Mutating a nanobody against 5-hydroxyisourate hydrolase

The target is 5-hydroxyisourate hydrolase: MNTRKLSTHVLETSTGKAAPNIKVTVYRLDEIQEWKAIRPGQTNADGRCLLLDHGEFPNGIYKLTFHVGAYFAAKNQTTLYPAIDIIAECNENQNYHIPLLLSPYGYTTYRGT

The starting nanobody, numbered sequentially along its chain: QVQLQESGGGLVQAGGSLRLSCAASGNISSFVVVGWYRQAPGKERELVASILIGDITVYADSVKGRFTISRDNAKNTVYLQMNSLKPEDTAVYYCAAIGYDRDPGSLGDPSNYRYWGQGTQVTVSS

Predicted complex (target, then binder):
């Protein structure tokens, strides 16, 4: 039984605060090399989002699309990024936690545990 | 387990400078956040400065332009350079860290930090 999860967290580094209400769309690369959308997600008040849970998370290459342009637009802020894509290969039998440290003109991502 | 040890506190006249050091028993680069909090008598701990992975820095408004946080991975140490000190900066200063096993949440919330030093006293006389 696959019990692993795919999750993220967004911290807005310009304010030092978690970033709520960011839409995150998850895609999986199919056999013909096309991205297939799995489902939308959204960061909660703490900036966290559970994207895929057990039984929903087969091995493969995934793309997480963070729709950060709308987030900054709602705050009347200009950003370089309409969206940020993070592509990850998720073939280990363990959780994948892929946070985003976000500012209007820069970002960093890493793998948490 | 990981331990954090502060040093560099002391007594200084207003307008003076101090440099605090936070040495980690483990690898300091294995933390997502290393930060400095301070607590004056009768007050809650408050965020002073943080350094995140990618050398992203965040400062409290009260210290911007006066304090600088930095990291030296070779010495396994995070520094807080404090310039133009004011009596209002008098507090116990704590080093704190968040590892990869916990999300930072909001950096100003001390409940998000798993690792804490013992604190070092900074006293700024008028």
């Amino acid at each position: 039984m696959n019990t692993r999860k795919l999750s993220t967290h967004v911290l807005e580094t310009s304010t030092g605060k978690a970033a709520p209400n960011i839409k995150v769309t998850v895609y999986r690369l199919d056999e013909i090399q096309e991205w297939k959308a799995i489902r939308p997600g959204q960061t909660n008040a703490d900036g966290r989002c559970l994207l895929l849970d057990h039984g929903e998370f087969p091995n493969g290459i995934y793309k997480l699309t963070f729709h950060v342009g709308a987030y900054f637009a709602a705050k009347n802020q200009t950003t370089l990024y309409p969206a940020i894509d993070i592509i990850a290969e998720c073939n280990e039998n363990q959780n994948y936690h892929i946070p985003l440290l976000l500012s209007p003109y820069g970002y960093t991502t890493y793998r948490g545990t | 387990q990981v331990q954090l040890q502060e040093s560099g506190g002391g007594l200084v006249q207003a307008g003076g400078s101090l440099r605090l050091s936070c040495a980690a028993s483990g690898n300091i680069s294995s933390f997502v956040v290393v930060g400095w909090y301070r607590q004056a008598p009768g007050k809650e701990r408050e965020l002073v400065a943080s350094i995140l992975i990618g050398d992203i820095t965040v400062y409290a408004d009260s210290v911007k332009g006066r304090f600088t946080i930095s990291r030296d991975n070779a010495k396994n140490t995070v520094y807080l350079q404090m310039n133009s000190l004011k009596p209002e900066d008098t507090a116990v200063y704590y080093c704190a860290a968040i590892g990869y096993d916990r999300d930072p949440g909001s950096l100003g919330d001390p409940s998000n930090y798993r690792y804490w030093g013992q604190g070092t006293q900074v006293t700024v006389s008028s």

All structures and binding effects here are computed rather than measured, and they may be mistaken.

Is binding better after Ser106Thr, in the binder's CDR3, or not?

Result: Not; it is predicted to be worse. Threonine keeps the hydroxyl and adds a methyl group, but neither design can be placed on the target with confidence, so no contact explains the loss. The starting sequence remains the reference, the best design so far, on which each new design is built and against which it is judged.

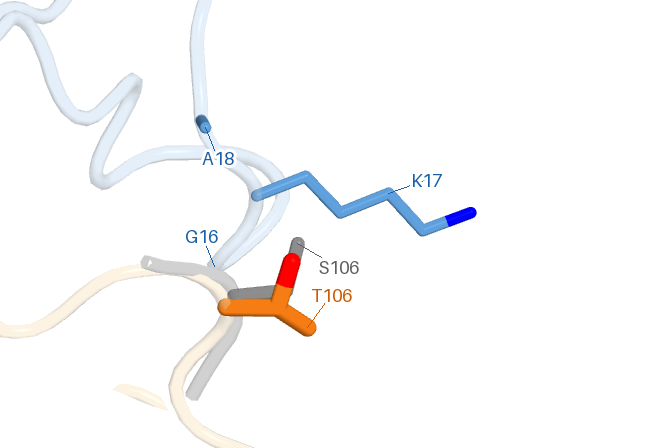
Ser106Thr near target Gly16, Lys17 and Ala18, with the old side chain gray, the new one orange and target residues blue. Only one of the repeated predictions is pictured each time, with dashes for its possible hydrogen bonds; the text goes by what most predictions agree on, which may be fewer bonds.

Does the Gly105Arg variant, also in CDR3, enhance binding to the target?

Result: No, it reduces predicted binding. A flexible glycine gives way to a long, positive side chain, but without a reliable pose for either design the cause stays open.

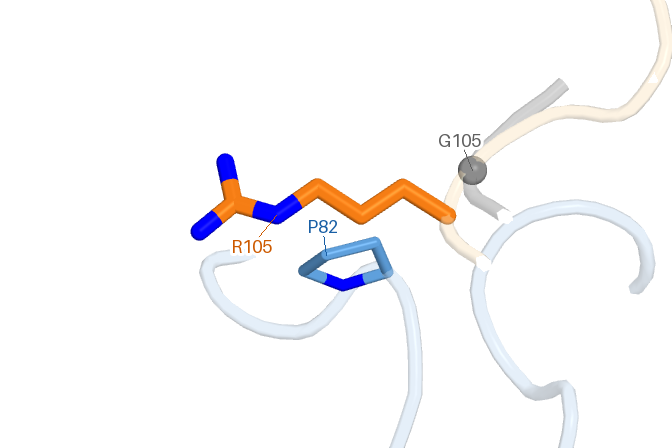
Gly105Arg near target Pro82, with the old binder laid onto the new pose.

With Asp101Lys in CDR3, is binding tightened or loosened?

Result: Loosened, going by the prediction. The charge flips from negative to positive, though neither side chain has a trustworthy placement from which to identify a partner.

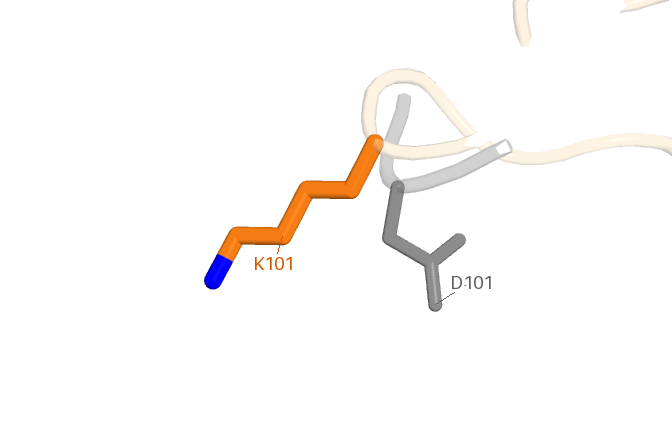
Asp101Lys, with the old binder laid onto the new pose and no target residue close enough to draw.

Does Ile53Leu, in CDR2, leave binding intact?

Result: No, it impairs modelled binding. The mutation only moves a branch in a hydrophobic side chain, and both poses are too uncertain to show why that matters.

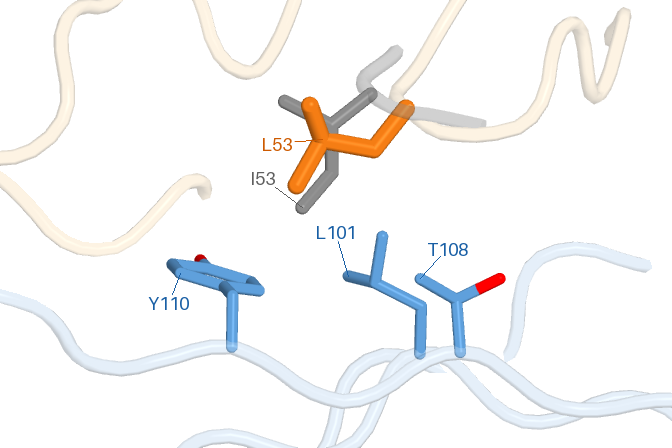
Ile53Leu beside target Leu101, Thr108 and Tyr110.

Does Ile53Leu/Ser106Leu, spanning CDR2 and CDR3, improve binding?

Result: No, it makes predicted binding worse. The second mutation trades a small polar residue for a hydrophobic one, and the pose stays unresolved. Since Ile53Leu loses ground alone, Leu106 cannot be singled out for blame.

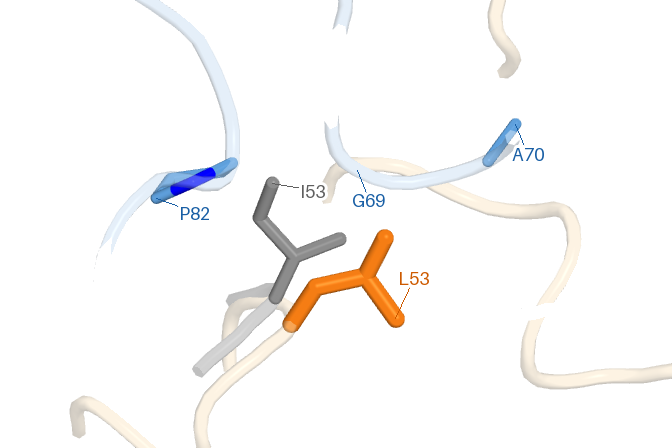
Ile53Leu near target Gly69, Ala70 and Pro82, with the old binder laid onto the new pose.

Is binding better after Ile53Met, or not?

Result: Not; it is computed to be worse. Both leucine and the flexible methionine fall short of isoleucine, which suggests that its shape suits this CDR2 position, although there are no dependable contacts to confirm it.

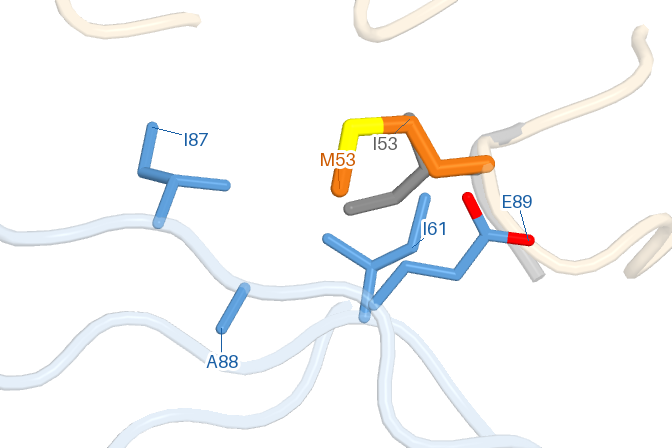
Ile53Met near target Ile61, Ile87, Ala88 and Glu89, with the old binder laid onto the new pose.

Does the CDR3 variant Leu107Thr enhance binding?

Result: No, it is expected to reduce binding. Threonine is shorter and more polar, so lost hydrophobic surface is a possible cause, but neither design docks convincingly.

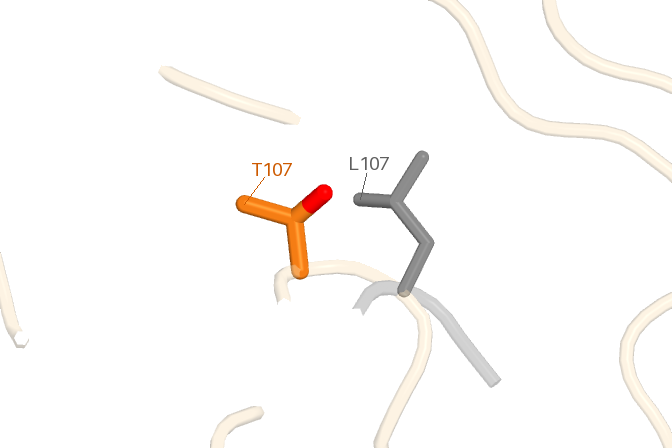
Leu107Thr, with the old binder laid onto the new pose and no target residue within drawing range.

With Asp101Ser/Pro104Thr, is binding tightened or loosened?

Result: Loosened, as modelled. CDR3 gives up a negative charge and a rigid ring together, and the uncertain poses cannot separate their effects. The reference is still the starting sequence.

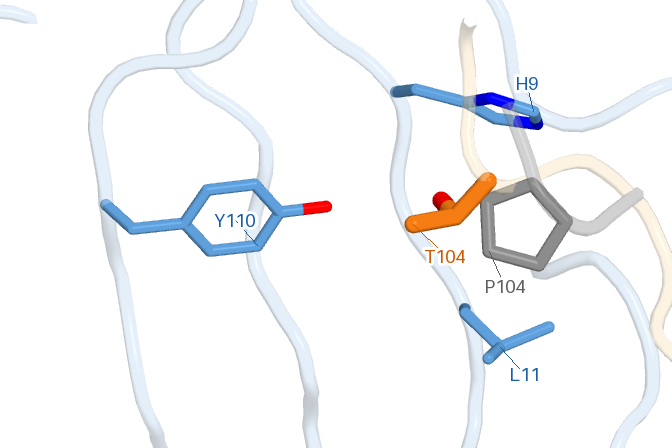
Pro104Thr beside target His9, Leu11 and Tyr110.

Does Ser106Asp, in CDR3, leave binding intact?

Result: Yes, and it improves predicted binding. The binder now takes a confident pose, in which its Asp106 rests against target Lys17 and hydrogen-bonds to the backbone of target Ala18. A short carboxylate is a good acceptor for a backbone amide, and its charge may suit the neighbouring lysine. That could explain why aspartate helps where threonine does not. This design becomes the reference.

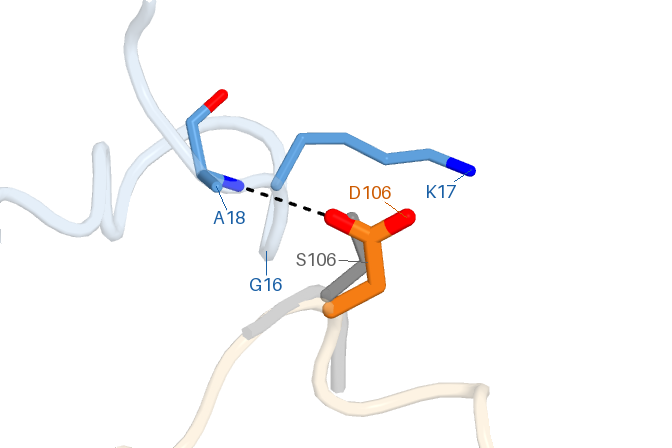
Ser106Asp beside target Gly16, Lys17 and Ala18.

Does Asp103Gly/Asp106Gln, both in CDR3, improve binding?

Result: No, it makes predicted binding far worse. In the reference, binder Asp103 lies against target His9, Arg48 and His97, forming a salt bridge with Arg48 and a hydrogen bond to His97, while binder Asp106 engages target Lys17 and Ala18. With both carboxylates gone, the binder no longer has a well-defined pose. Either loss could be responsible, or both, and the two aspartates are kept.

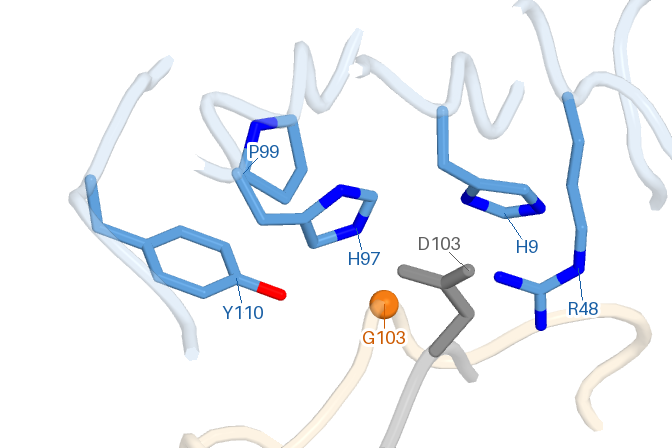
Asp103Gly among target His9, Arg48, His97, Pro99 and Tyr110.

Is binding better after Gly54Lys, in CDR2, or not?

Result: Better, yes, according to the prediction. Binder Gly54 has no consistent contact with the target, and Lys54 only grazes target Thr108. Meanwhile, binder Ile56 loses its packing against target Leu101, and a backbone hydrogen bond from binder Asp101 to target Thr113 disappears. These contacts do not account for the gain. Lys54 joins Asp106 in the reference.

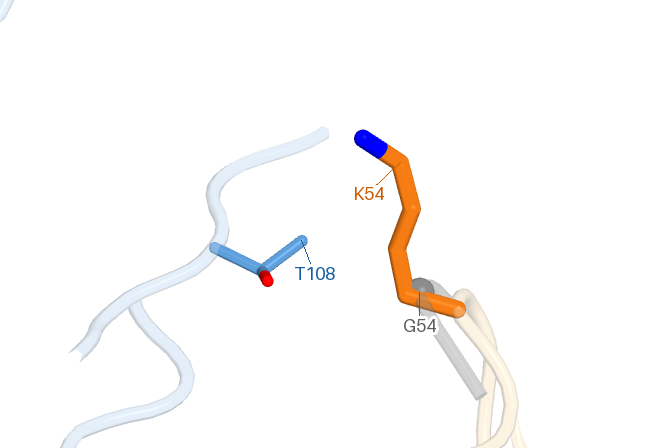
Gly54Lys beside target Thr108.

Does the Asp103Phe variant enhance binding?

Result: No, it reduces computed binding. Phenylalanine at this CDR3 position sits against the same target residues as aspartate, His9, Arg48 and His97, but makes neither the salt bridge to Arg48 nor the hydrogen bond to His97. Filling the site is apparently no substitute for matching its polar groups. Asp103 stays.

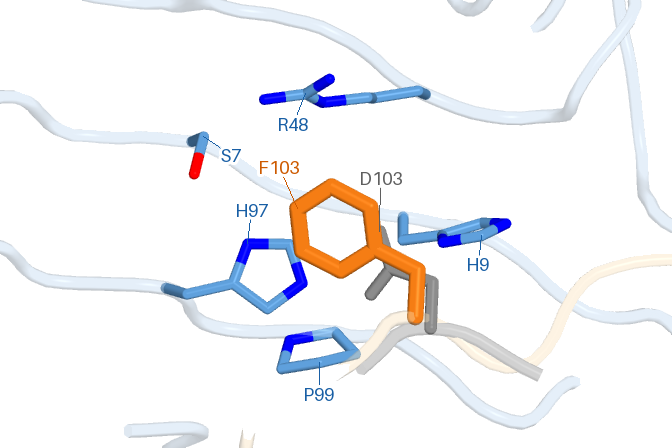
Asp103Phe among target Ser7, His9, Arg48, His97 and Pro99.

With Gly108Leu in CDR3, is binding tightened or loosened?

Result: Greatly loosened, by the look of the prediction. Binder Gly108 just brushes target Gly16, whereas Leu108 packs against it, and binder Tyr100 and Asp101 gain backbone hydrogen bonds to target Thr113. However, binder Asp106 loses its hydrogen bond to the backbone of target Ala18. The added bulk plausibly shifts the loop, at a cost the new contacts do not repay. The reference is unchanged.

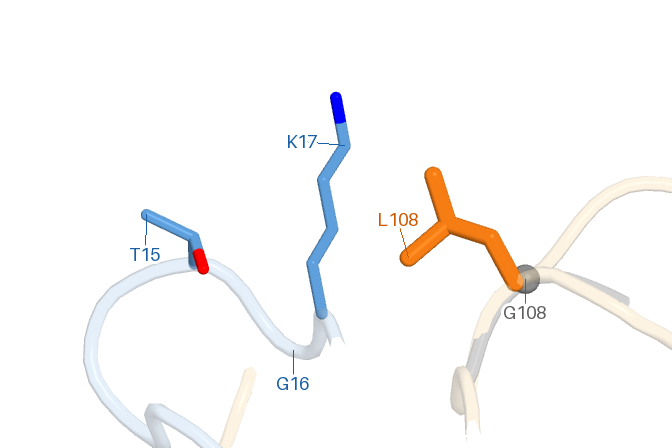
Gly108Leu beside target Thr15, Gly16 and Lys17.

Does Gly108Arg leave binding intact?

Result: No, it severely impairs modelled binding. In place of glycine's light touch on target Gly16, arginine presses against target Lys17, bringing two positive charges together. The bond from binder Asp106 to target Ala18 is lost again. Repulsion may contribute, but uncharged leucine also fares badly, so the likelier shared cause is that the loop needs glycine's small size or backbone freedom. Gly108 is retained.

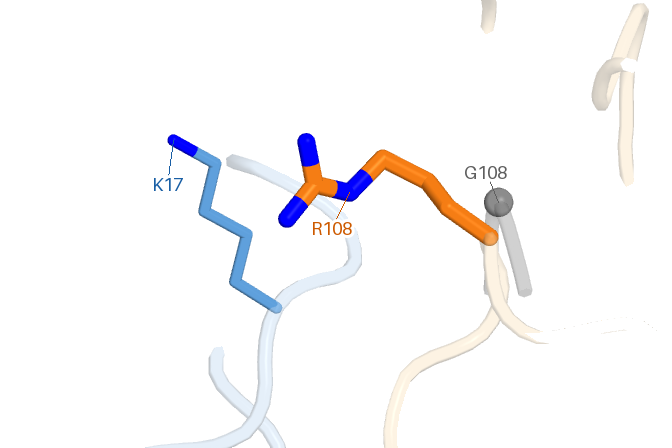
Gly108Arg beside target Lys17.

Does Val32Ile/Val58Phe, in CDR1 and CDR2 respectively, improve binding?

Result: Yes, predicted binding improves. Binder Ile32 lies against target Tyr110, as valine does. Binder Val58 only skims target Thr13 and Gly16, while the larger Phe58 settles onto Thr15 and Gly16, and binder Pro104 gains packing against target His9. A flat ring may suit the backbone that a target glycine leaves exposed, but neither mutation is tested alone, so the credit belongs to the pair. Both enter the reference.

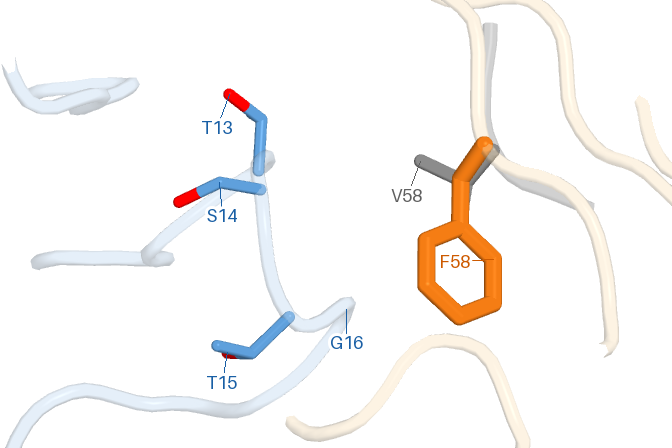
Val58Phe beside target Thr13, Ser14, Thr15 and Gly16.

Is binding better after Phe58Ser/Leu107Ile, in CDR2 and CDR3, or not?

Result: Not; it is predicted to be far worse. In the reference, binder Phe58 covers target Thr15 and Gly16, while binder Leu107 nestles against target Leu11 and Gly16 and shares a backbone-to-backbone hydrogen bond with Gly16. The variant cannot be placed reliably. Serine removes the ring, and isoleucine branches nearer the backbone, so both may disturb the hold around Gly16, in unknown shares. Neither is carried forward.

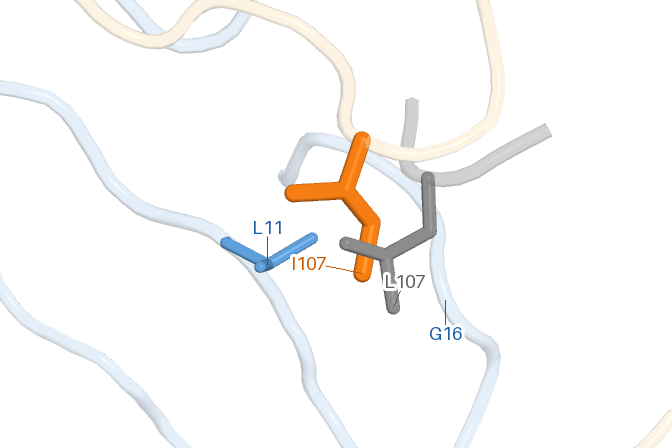
Leu107Ile near target Leu11 and Gly16, with the variant laid onto the earlier design's pose.

Does the Asp103Gln variant enhance binding?

Result: No, it sharply reduces predicted binding. Glutamine still touches target Arg48 and His97 and hydrogen-bonds to Arg48, but the salt bridge, the hydrogen bond to His97 and the packing against target His9 are gone. Next door in CDR3, Pro104 trades its packing against His9 for a backbone hydrogen bond to it. Since both a polar and an aromatic replacement fall short, the site probably depends on aspartate's charge and short reach. The mutation is dropped.

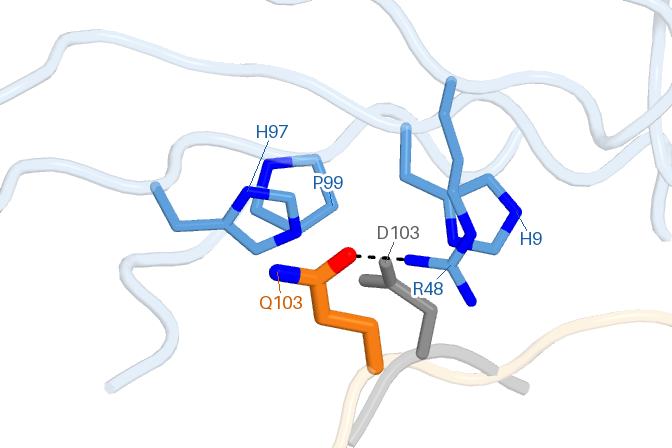
Asp103Gln among target His9, Arg48, His97 and Pro99.

The best design overall is Val32Ile/Gly54Lys/Val58Phe/Ser106Asp. It is predicted to bind far better than the starting nanobody, and its interface is modelled with confidence.

Its sequence is: QVQLQESGGGLVQAGGSLRLSCAASGNISSFIVVGWYRQAPGKERELVASILIKDITFYADSVKGRFTISRDNAKNTVYLQMNSLKPEDTAVYYCAAIGYDRDPGDLGDPSNYRYWGQGTQVTVSS

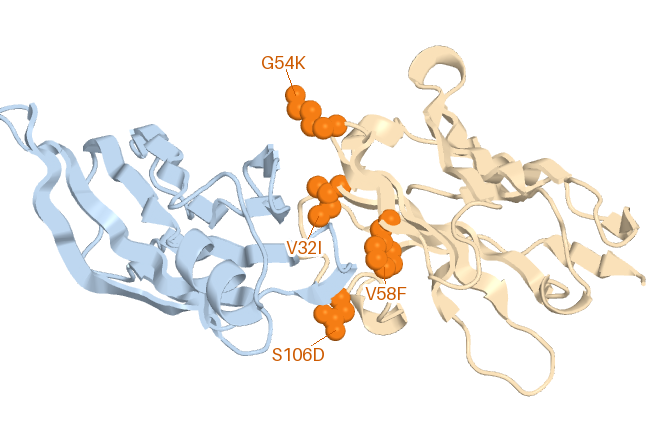
The whole final complex, with the target pale blue, the binder pale orange and the side chains that differ from the start as orange spheres.

Against this target, the predictions favor a CDR3 with two short, acidic side chains. Binder Asp103 pairs with target Arg48 and hydrogen-bonds to His97, and binder Asp106 lies against target Lys17 while bonding to the backbone of Ala18. Nonpolar packing accompanies them: binder Pro104 meets target His9 and Leu11, and binder Leu107 meets target Leu11 and Gly16. Backbone hydrogen bonds also fasten the loop, from Leu107 to target Gly16 and from Tyr100 to target Thr113.

Around that loop, the modelled interface favors hydrophobic and aromatic side chains. Binder Ile32, Ile53 and Tyr100 gather on target Tyr110, and binder Leu52 and Ile53 cover target Leu101, with Ile53 also reaching Thr108. Binder Ile56 rests on target Thr13, and binder Phe58 on target Thr15 and Gly16. Lysine is preferred to glycine at binder position 54, for reasons the contacts leave unclear.

The predictions argue against neutral replacements for binder Asp103 and against bulky side chains at Gly108, whether charged or not. They also disfavor replacing Phe58 and Leu107 together and, on the weaker evidence of uncertain poses, changing Ile53 to leucine or methionine. Extra packing appears to be a poor trade whenever it costs either aspartate its polar bonds.